Point mutations in a helical minibinder against a DOG1 domain-containing protein

The starting design was a helical minibinder of 70 residues, modelled with its second and fourth helices lying against a largely helical surface of the target, a DOG1 domain-containing protein from Zingiberales.

Target sequence, possibly a single domain of the protein: MRRTGAFGAEVAAVQVILGTWLQLMQSVLDRLVEVPREPVHEAEHRAYVAEAIDHHVSYFFARSILALRDPAVALCPPRLSQLARALLWMGGWQPTAALRLVPTGTLSAEQASSLEAIRAVTRAAVAAVEKEMRMVQNDGLVRLMMAGRAVASAAAVAAAEKAAIGRMVARQWTVAVVADSLRMEVLRRVVAVLSPLQAVDFLAEVVRMEISMHQT

Starting design: MTKEELKNMDFGKVLFENIKLIRYGKKEESMKVIKEFLELHPEEDKEEVGDILRVVLGDEIGDEFVEYMN

On the binder's second helix, Phe16 lay among target Ile17, Thr20, Trp21, Leu24, Ser58 and Tyr59, while Lys20 and Arg23 paired with target Asp54. The fourth helix covered target Ala9, Ala12 and Ala13, and acidic binder residues near its start faced target Arg2 and Arg3. All structures and effects described here were computed rather than measured, and real binding may differ. Each mutant was made from, and compared with, the best design up to that point, called the working design.

Lys13Gln replaced a lysine on the binder's second helix that only grazed target Thr20 and Gln23. In the prediction, it seemed to hurt binding badly. The mutant could not be placed on the target with confidence. The positive charge may have mattered, although such light contacts did not explain the loss.

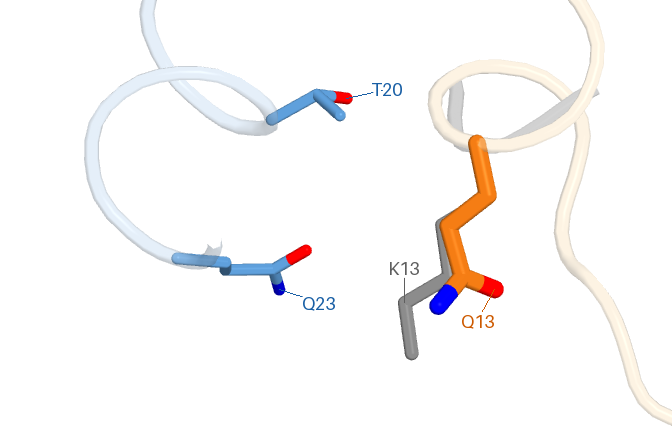
Lys13Gln beside target Thr20 and Gln23, with the old side chain in gray, the new one in orange and target residues in blue. In every panel, a dashed line is a polar contact in that particular model; the text counts only contacts that most of the models share.

Glu44Leu altered a binder loop residue that formed a salt bridge with target Arg3. When it was put into the binder, predicted affinity fell. No reliable pose emerged, but leucine cannot pair with arginine, so loss of the salt bridge was a likely cause.

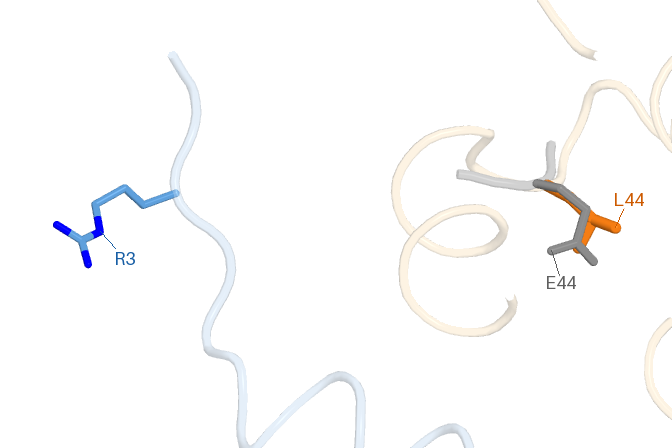
Glu44Leu shown with target Arg3.

Glu48Arg reversed a charge on the binder's fourth helix. The glutamate had rested against target Arg2, Arg3 and Thr4, hydrogen bonding to the backbone of Arg3 and Thr4 and forming a salt bridge with Arg3. On assessment, the mutant was predicted to underperform the working design. Its placement was uncertain, though arginine would presumably both forfeit those bonds and repel this basic stretch.

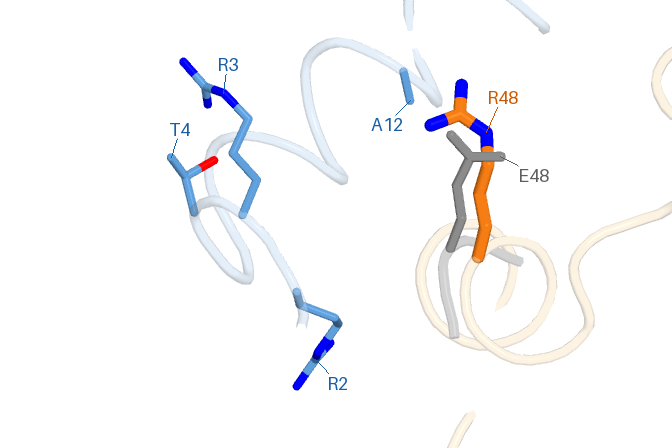
Glu48Arg with target Arg2, Arg3, Thr4 and Ala12.

Ile34Met changed a residue on the binder's third helix that had no consistent contact with the target. The computed expectation was that it strengthened binding greatly, and the mutant became the working design. Methionine made no consistent contact either, but binder Phe11 gained packing against target Val16, while binder Ile22 left target Phe61. The flexible, unbranched side chain may have let the binder's helices settle differently.

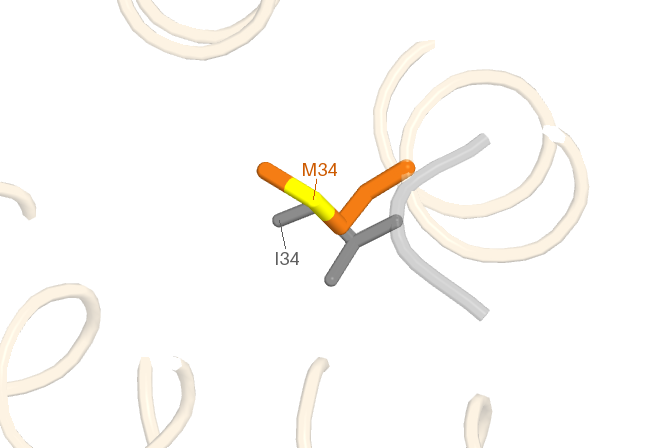
Ile34Met, with no target residue near enough to be drawn.

Leu57Phe enlarged a residue on the binder's fourth helix that brushed target Ile65. The mutant's predicted affinity sank below that of the working design. The ring made no better contact with Ile65. Binder Ile22 regained target Phe61 and the binder's Val55 backbone bonded to target Arg69, but binder Leu15 lost its packing on target Ile17, and binder Tyr24 its hydrogen bond to target Asp54. The added bulk apparently forced an unfavorable exchange.

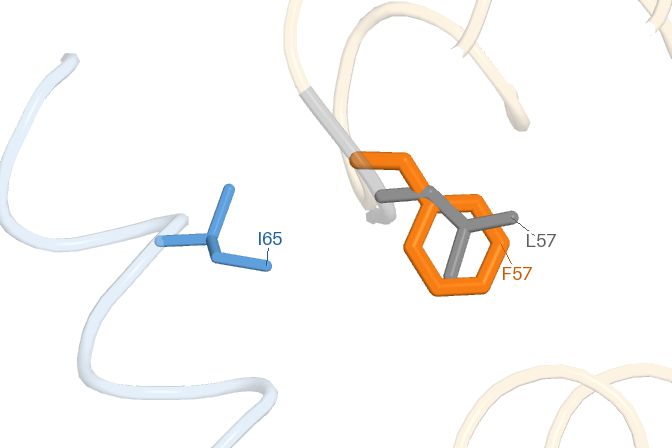
Leu57Phe shown with target Ile65.

Lys13Glu put an acid in place of the binder lysine that skimmed target Thr20 and Gln23. As modelled, it seemed to hurt binding severely. Glutamate kept only a faint contact with Thr20. Since glutamine had also fared poorly, lysine's charge or length probably contributed in a way that the direct contacts did not reveal.

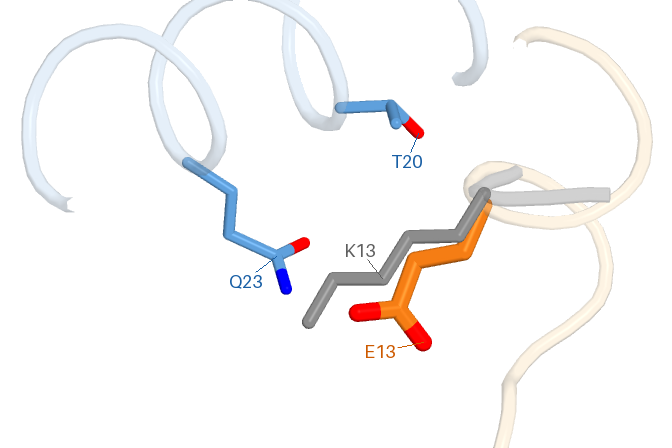
Lys13Glu with target Thr20 and Gln23.

Asp51His exchanged an acid on the binder's fourth helix that lay in marginal contact with target Ala9. With histidine in place, predicted affinity held, and the mutation was not kept. The contact with Ala9 stayed marginal, suggesting that little depended on this side chain at that stage.

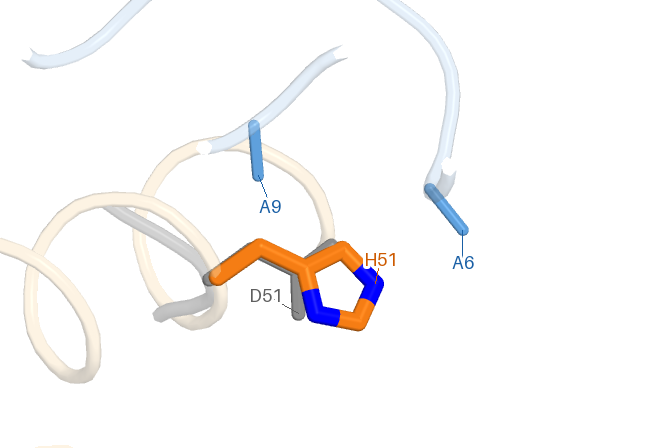
Asp51His with target Ala6 and Ala9.

Ile52Thr placed a smaller, polar residue where the binder's fourth helix packed against target Ala12 and Ala13. Assessed computationally, the mutant fell far short of the working design. Threonine reached only Ala13, and binder Glu48 lost its hydrogen bond to the backbone of target Thr4. Alanines present a low, nonpolar surface, which probably needed the larger hydrophobic side chain to cover it.

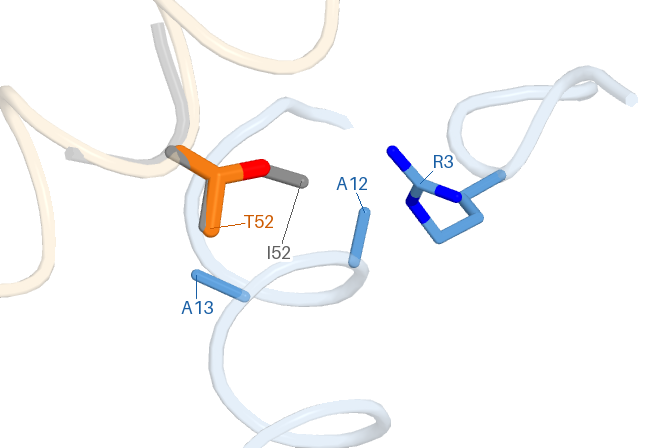
Ile52Thr with target Arg3, Ala12 and Ala13.

Val55Asp introduced a charge a turn further along the same binder helix, where valine contacted target Ala9, Glu10, Ala13 and Arg69. The expectation from modelling was much weaker binding. Aspartate retained only Ala13 and the binder shifted, with its Glu44 and Glu48 losing contacts to the target's Arg2 and Arg3 region. A carboxylate held so close to the backbone was probably hard to accommodate against the alanines.

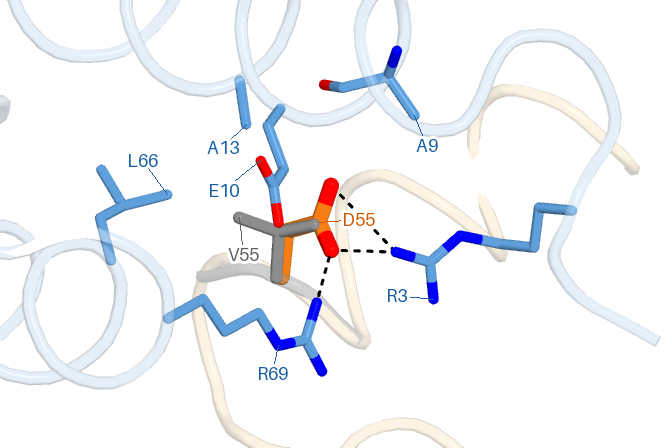
Val55Asp with target Arg3, Ala9, Glu10, Ala13, Leu66 and Arg69.

Tyr24Arg replaced a tyrosine on the binder's second helix that hydrogen bonded to target Asp54. The mutant's predicted affinity rose above that of the working design, and the mutation was carried forward with Ile34Met. Arginine formed a salt bridge with the same aspartate. The gain plausibly came from adding charge attraction where there had been only a neutral hydrogen bond.

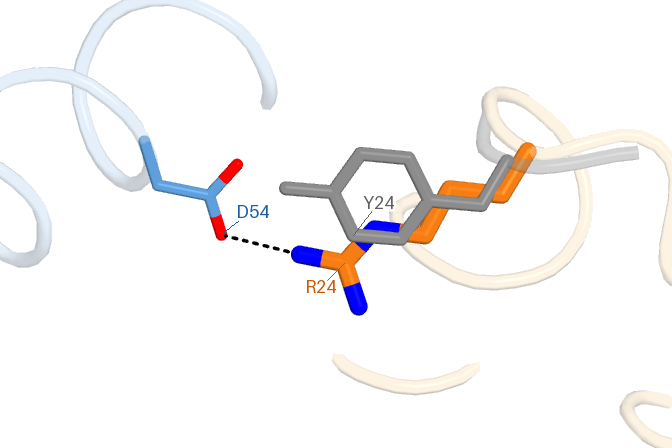
Tyr24Arg shown with target Asp54.

Phe11Trp enlarged a ring on the binder's second helix that lay against target Arg3 and Val16. In the model, it appeared to do considerable harm to binding. Tryptophan kept both partners, but hydrogen bonds were lost between binder Glu48 and target Thr4, and between binder Arg54 and target Arg69. The larger ring may have disturbed the seating of the fourth helix.

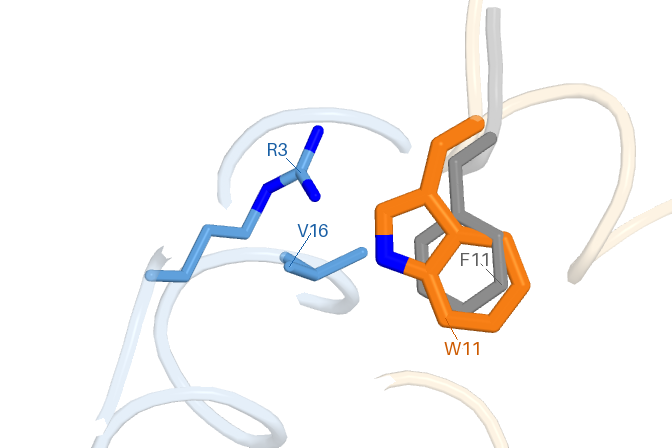
Phe11Trp with target Arg3 and Val16.

Glu44Met substituted a long, neutral side chain for the binder loop glutamate that paired with target Arg3. Once it was introduced, computed affinity dropped. Methionine found no stable partner, and binder Phe11 and Glu48 also lost contacts with Arg3. Together with the leucine result, this suggested that the negative charge helped hold the arginine where other binder residues could reach it.

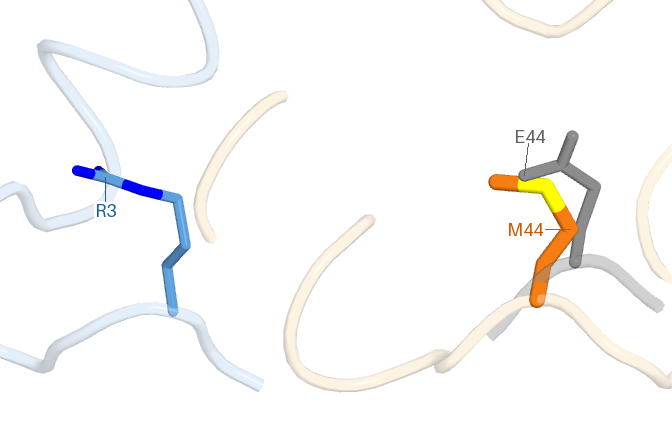
Glu44Met shown with target Arg3.

Phe11Gln swapped the binder ring that contacted target Arg3 and Val16 for a polar amide. On evaluation, the mutant was predicted to trail the working design by a wide margin. Glutamine scarcely reached Val16. Although binder Ile22 regained target Phe61, binder Leu15 left target Ile17, and binder Glu44 and Asp45 lost their salt bridges to target Arg3 and Arg2. With tryptophan also disfavored, the site seemed to need both the size and the nonpolar character of phenylalanine.

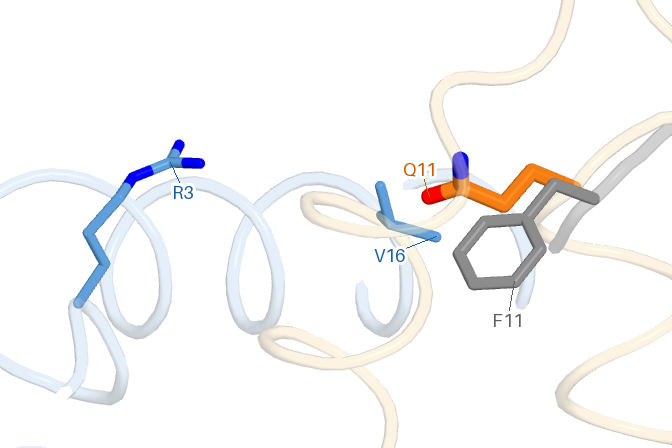
Phe11Gln with target Arg3 and Val16.

Arg54Ala shortened a residue on the binder's fourth helix whose backbone hydrogen bonded to target Arg69. The prediction was that it weakened binding. Alanine only grazed Arg69, and renewed packing of binder Ile22 on target Phe61 did not compensate. Because the lost bond involved the binder's backbone, the arginine side chain presumably acted indirectly, perhaps by positioning the helix.

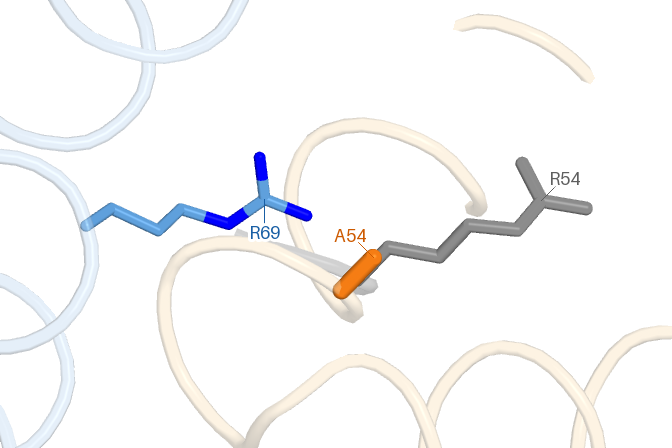
Arg54Ala shown with target Arg69.

Val55Glu placed an acid at the binder position that contacted target Ala9, Glu10, Ala13 and Arg69. The mutant's modelled affinity climbed above that of the working design, and the mutation joined Tyr24Arg/Ile34Met. Glutamate kept the packing on Ala9, Glu10 and Ala13, although it lay near the like charge of Glu10 and binder Arg54 lost its bond to target Arg69. Being a methylene longer than aspartate, it could probably cover the alanines while holding its charge further out. The contacts did not explain its advantage over valine.

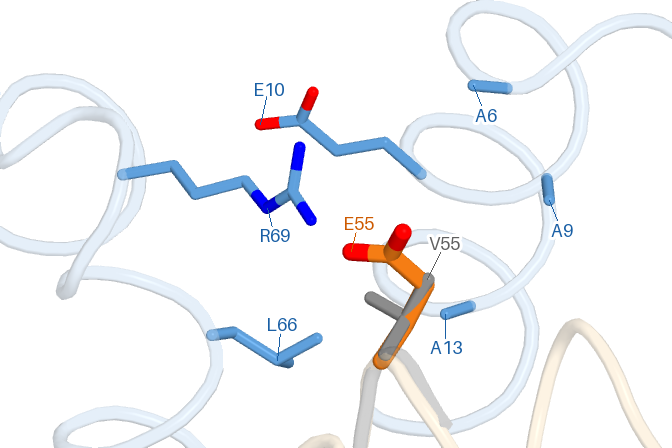
Val55Glu with target Ala6, Ala9, Glu10, Ala13, Leu66 and Arg69.

Arg24Gln neutralized the binder arginine that formed a salt bridge with target Asp54. Judged by the prediction, it seemed to hurt binding. Glutamine made no lasting contact with the target. Arginine had thus outdone both tyrosine and glutamine, consistent with a preference for a long, positive side chain opposite this aspartate.

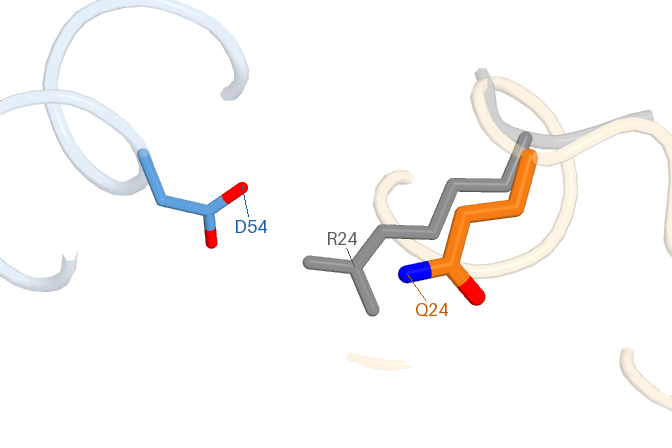
Arg24Gln shown with target Asp54.

Val56Trp put a large aromatic residue on the binder's fourth helix, where valine rested on target Ile17. When it was built into the binder, predicted affinity fell steeply. No dependable pose was obtained, so the new contacts were unknown. The simplest inference was that an indole ring could not fit a space suited to valine.

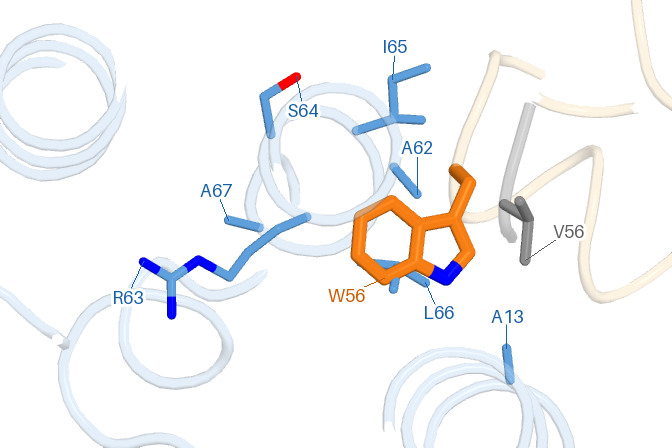
Val56Trp laid onto the earlier design's pose, with target Ala13 and Ala62 through Ala67.

Glu47Arg reversed the charge of a residue on the binder's fourth helix that lightly touched target Arg2. Assessed in the model, the mutant performed like the working design, and it was not adopted. The new arginine had no regular contact with the target. Unlike its neighbor Glu48, this binder residue was probably too peripheral for its charge to matter.

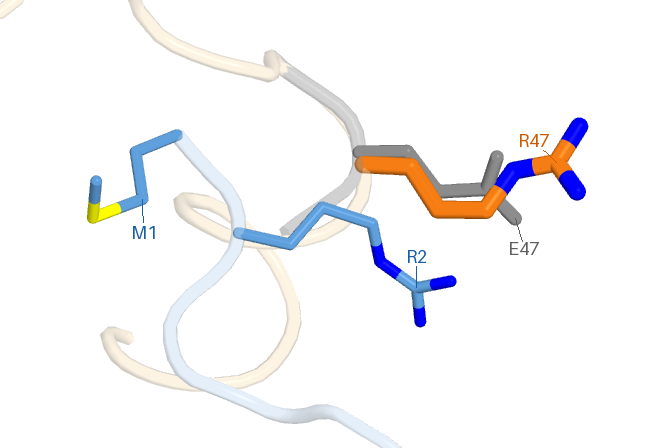
Glu47Arg with target Met1 and Arg2.

The best design overall was Tyr24Arg/Ile34Met/Val55Glu, which had a confidently modelled interface and was predicted to bind far better than the starting design.

Final design: MTKEELKNMDFGKVLFENIKLIRRGKKEESMKVMKEFLELHPEEDKEEVGDILREVLGDEIGDEFVEYMN

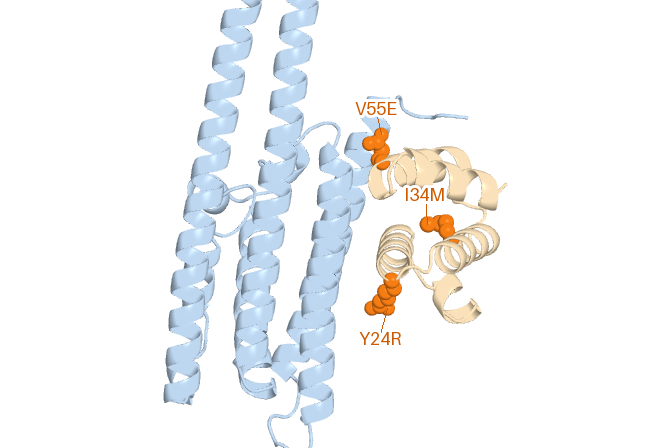
The whole final complex, with the target in pale blue, the binder in pale orange and the side chains changed by Tyr24Arg/Ile34Met/Val55Glu as orange spheres.

Taken together, the predictions favored a closely fitted hydrophobic center. Binder Phe16 occupied the surface around target Trp21 and Tyr59, binder Ile19 lay on target Ser58 and Phe61, and binder Leu15 met target Ile17, although none of these was varied. Where size was tested, the preferred binder residues were phenylalanine at position 11 against target Val16, isoleucine at 52 over target Ala12 and Ala13, and valine at 56 against target Ile17. Methionine at binder position 34 helped without a steady target contact of its own.

Around that center, the predictions favored long, basic binder residues facing target Asp54, with Arg24 joining Lys20 and Arg23, and glutamate at position 55 across target Ala9 and Ala13. Binder Asp59 paired with target Arg69. Acids were preferred at binder positions 44 and 48, near the target's basic amino terminus, although in the final model the salt bridge to that region ran instead from binder Asp51 to target Arg2. The binder changes predicted to be worth avoiding were larger rings at 11, 56 and 57, polar replacements at 11 and 52, the short acid aspartate at 55, and removal of the basic side chains at 13, 24 and 54.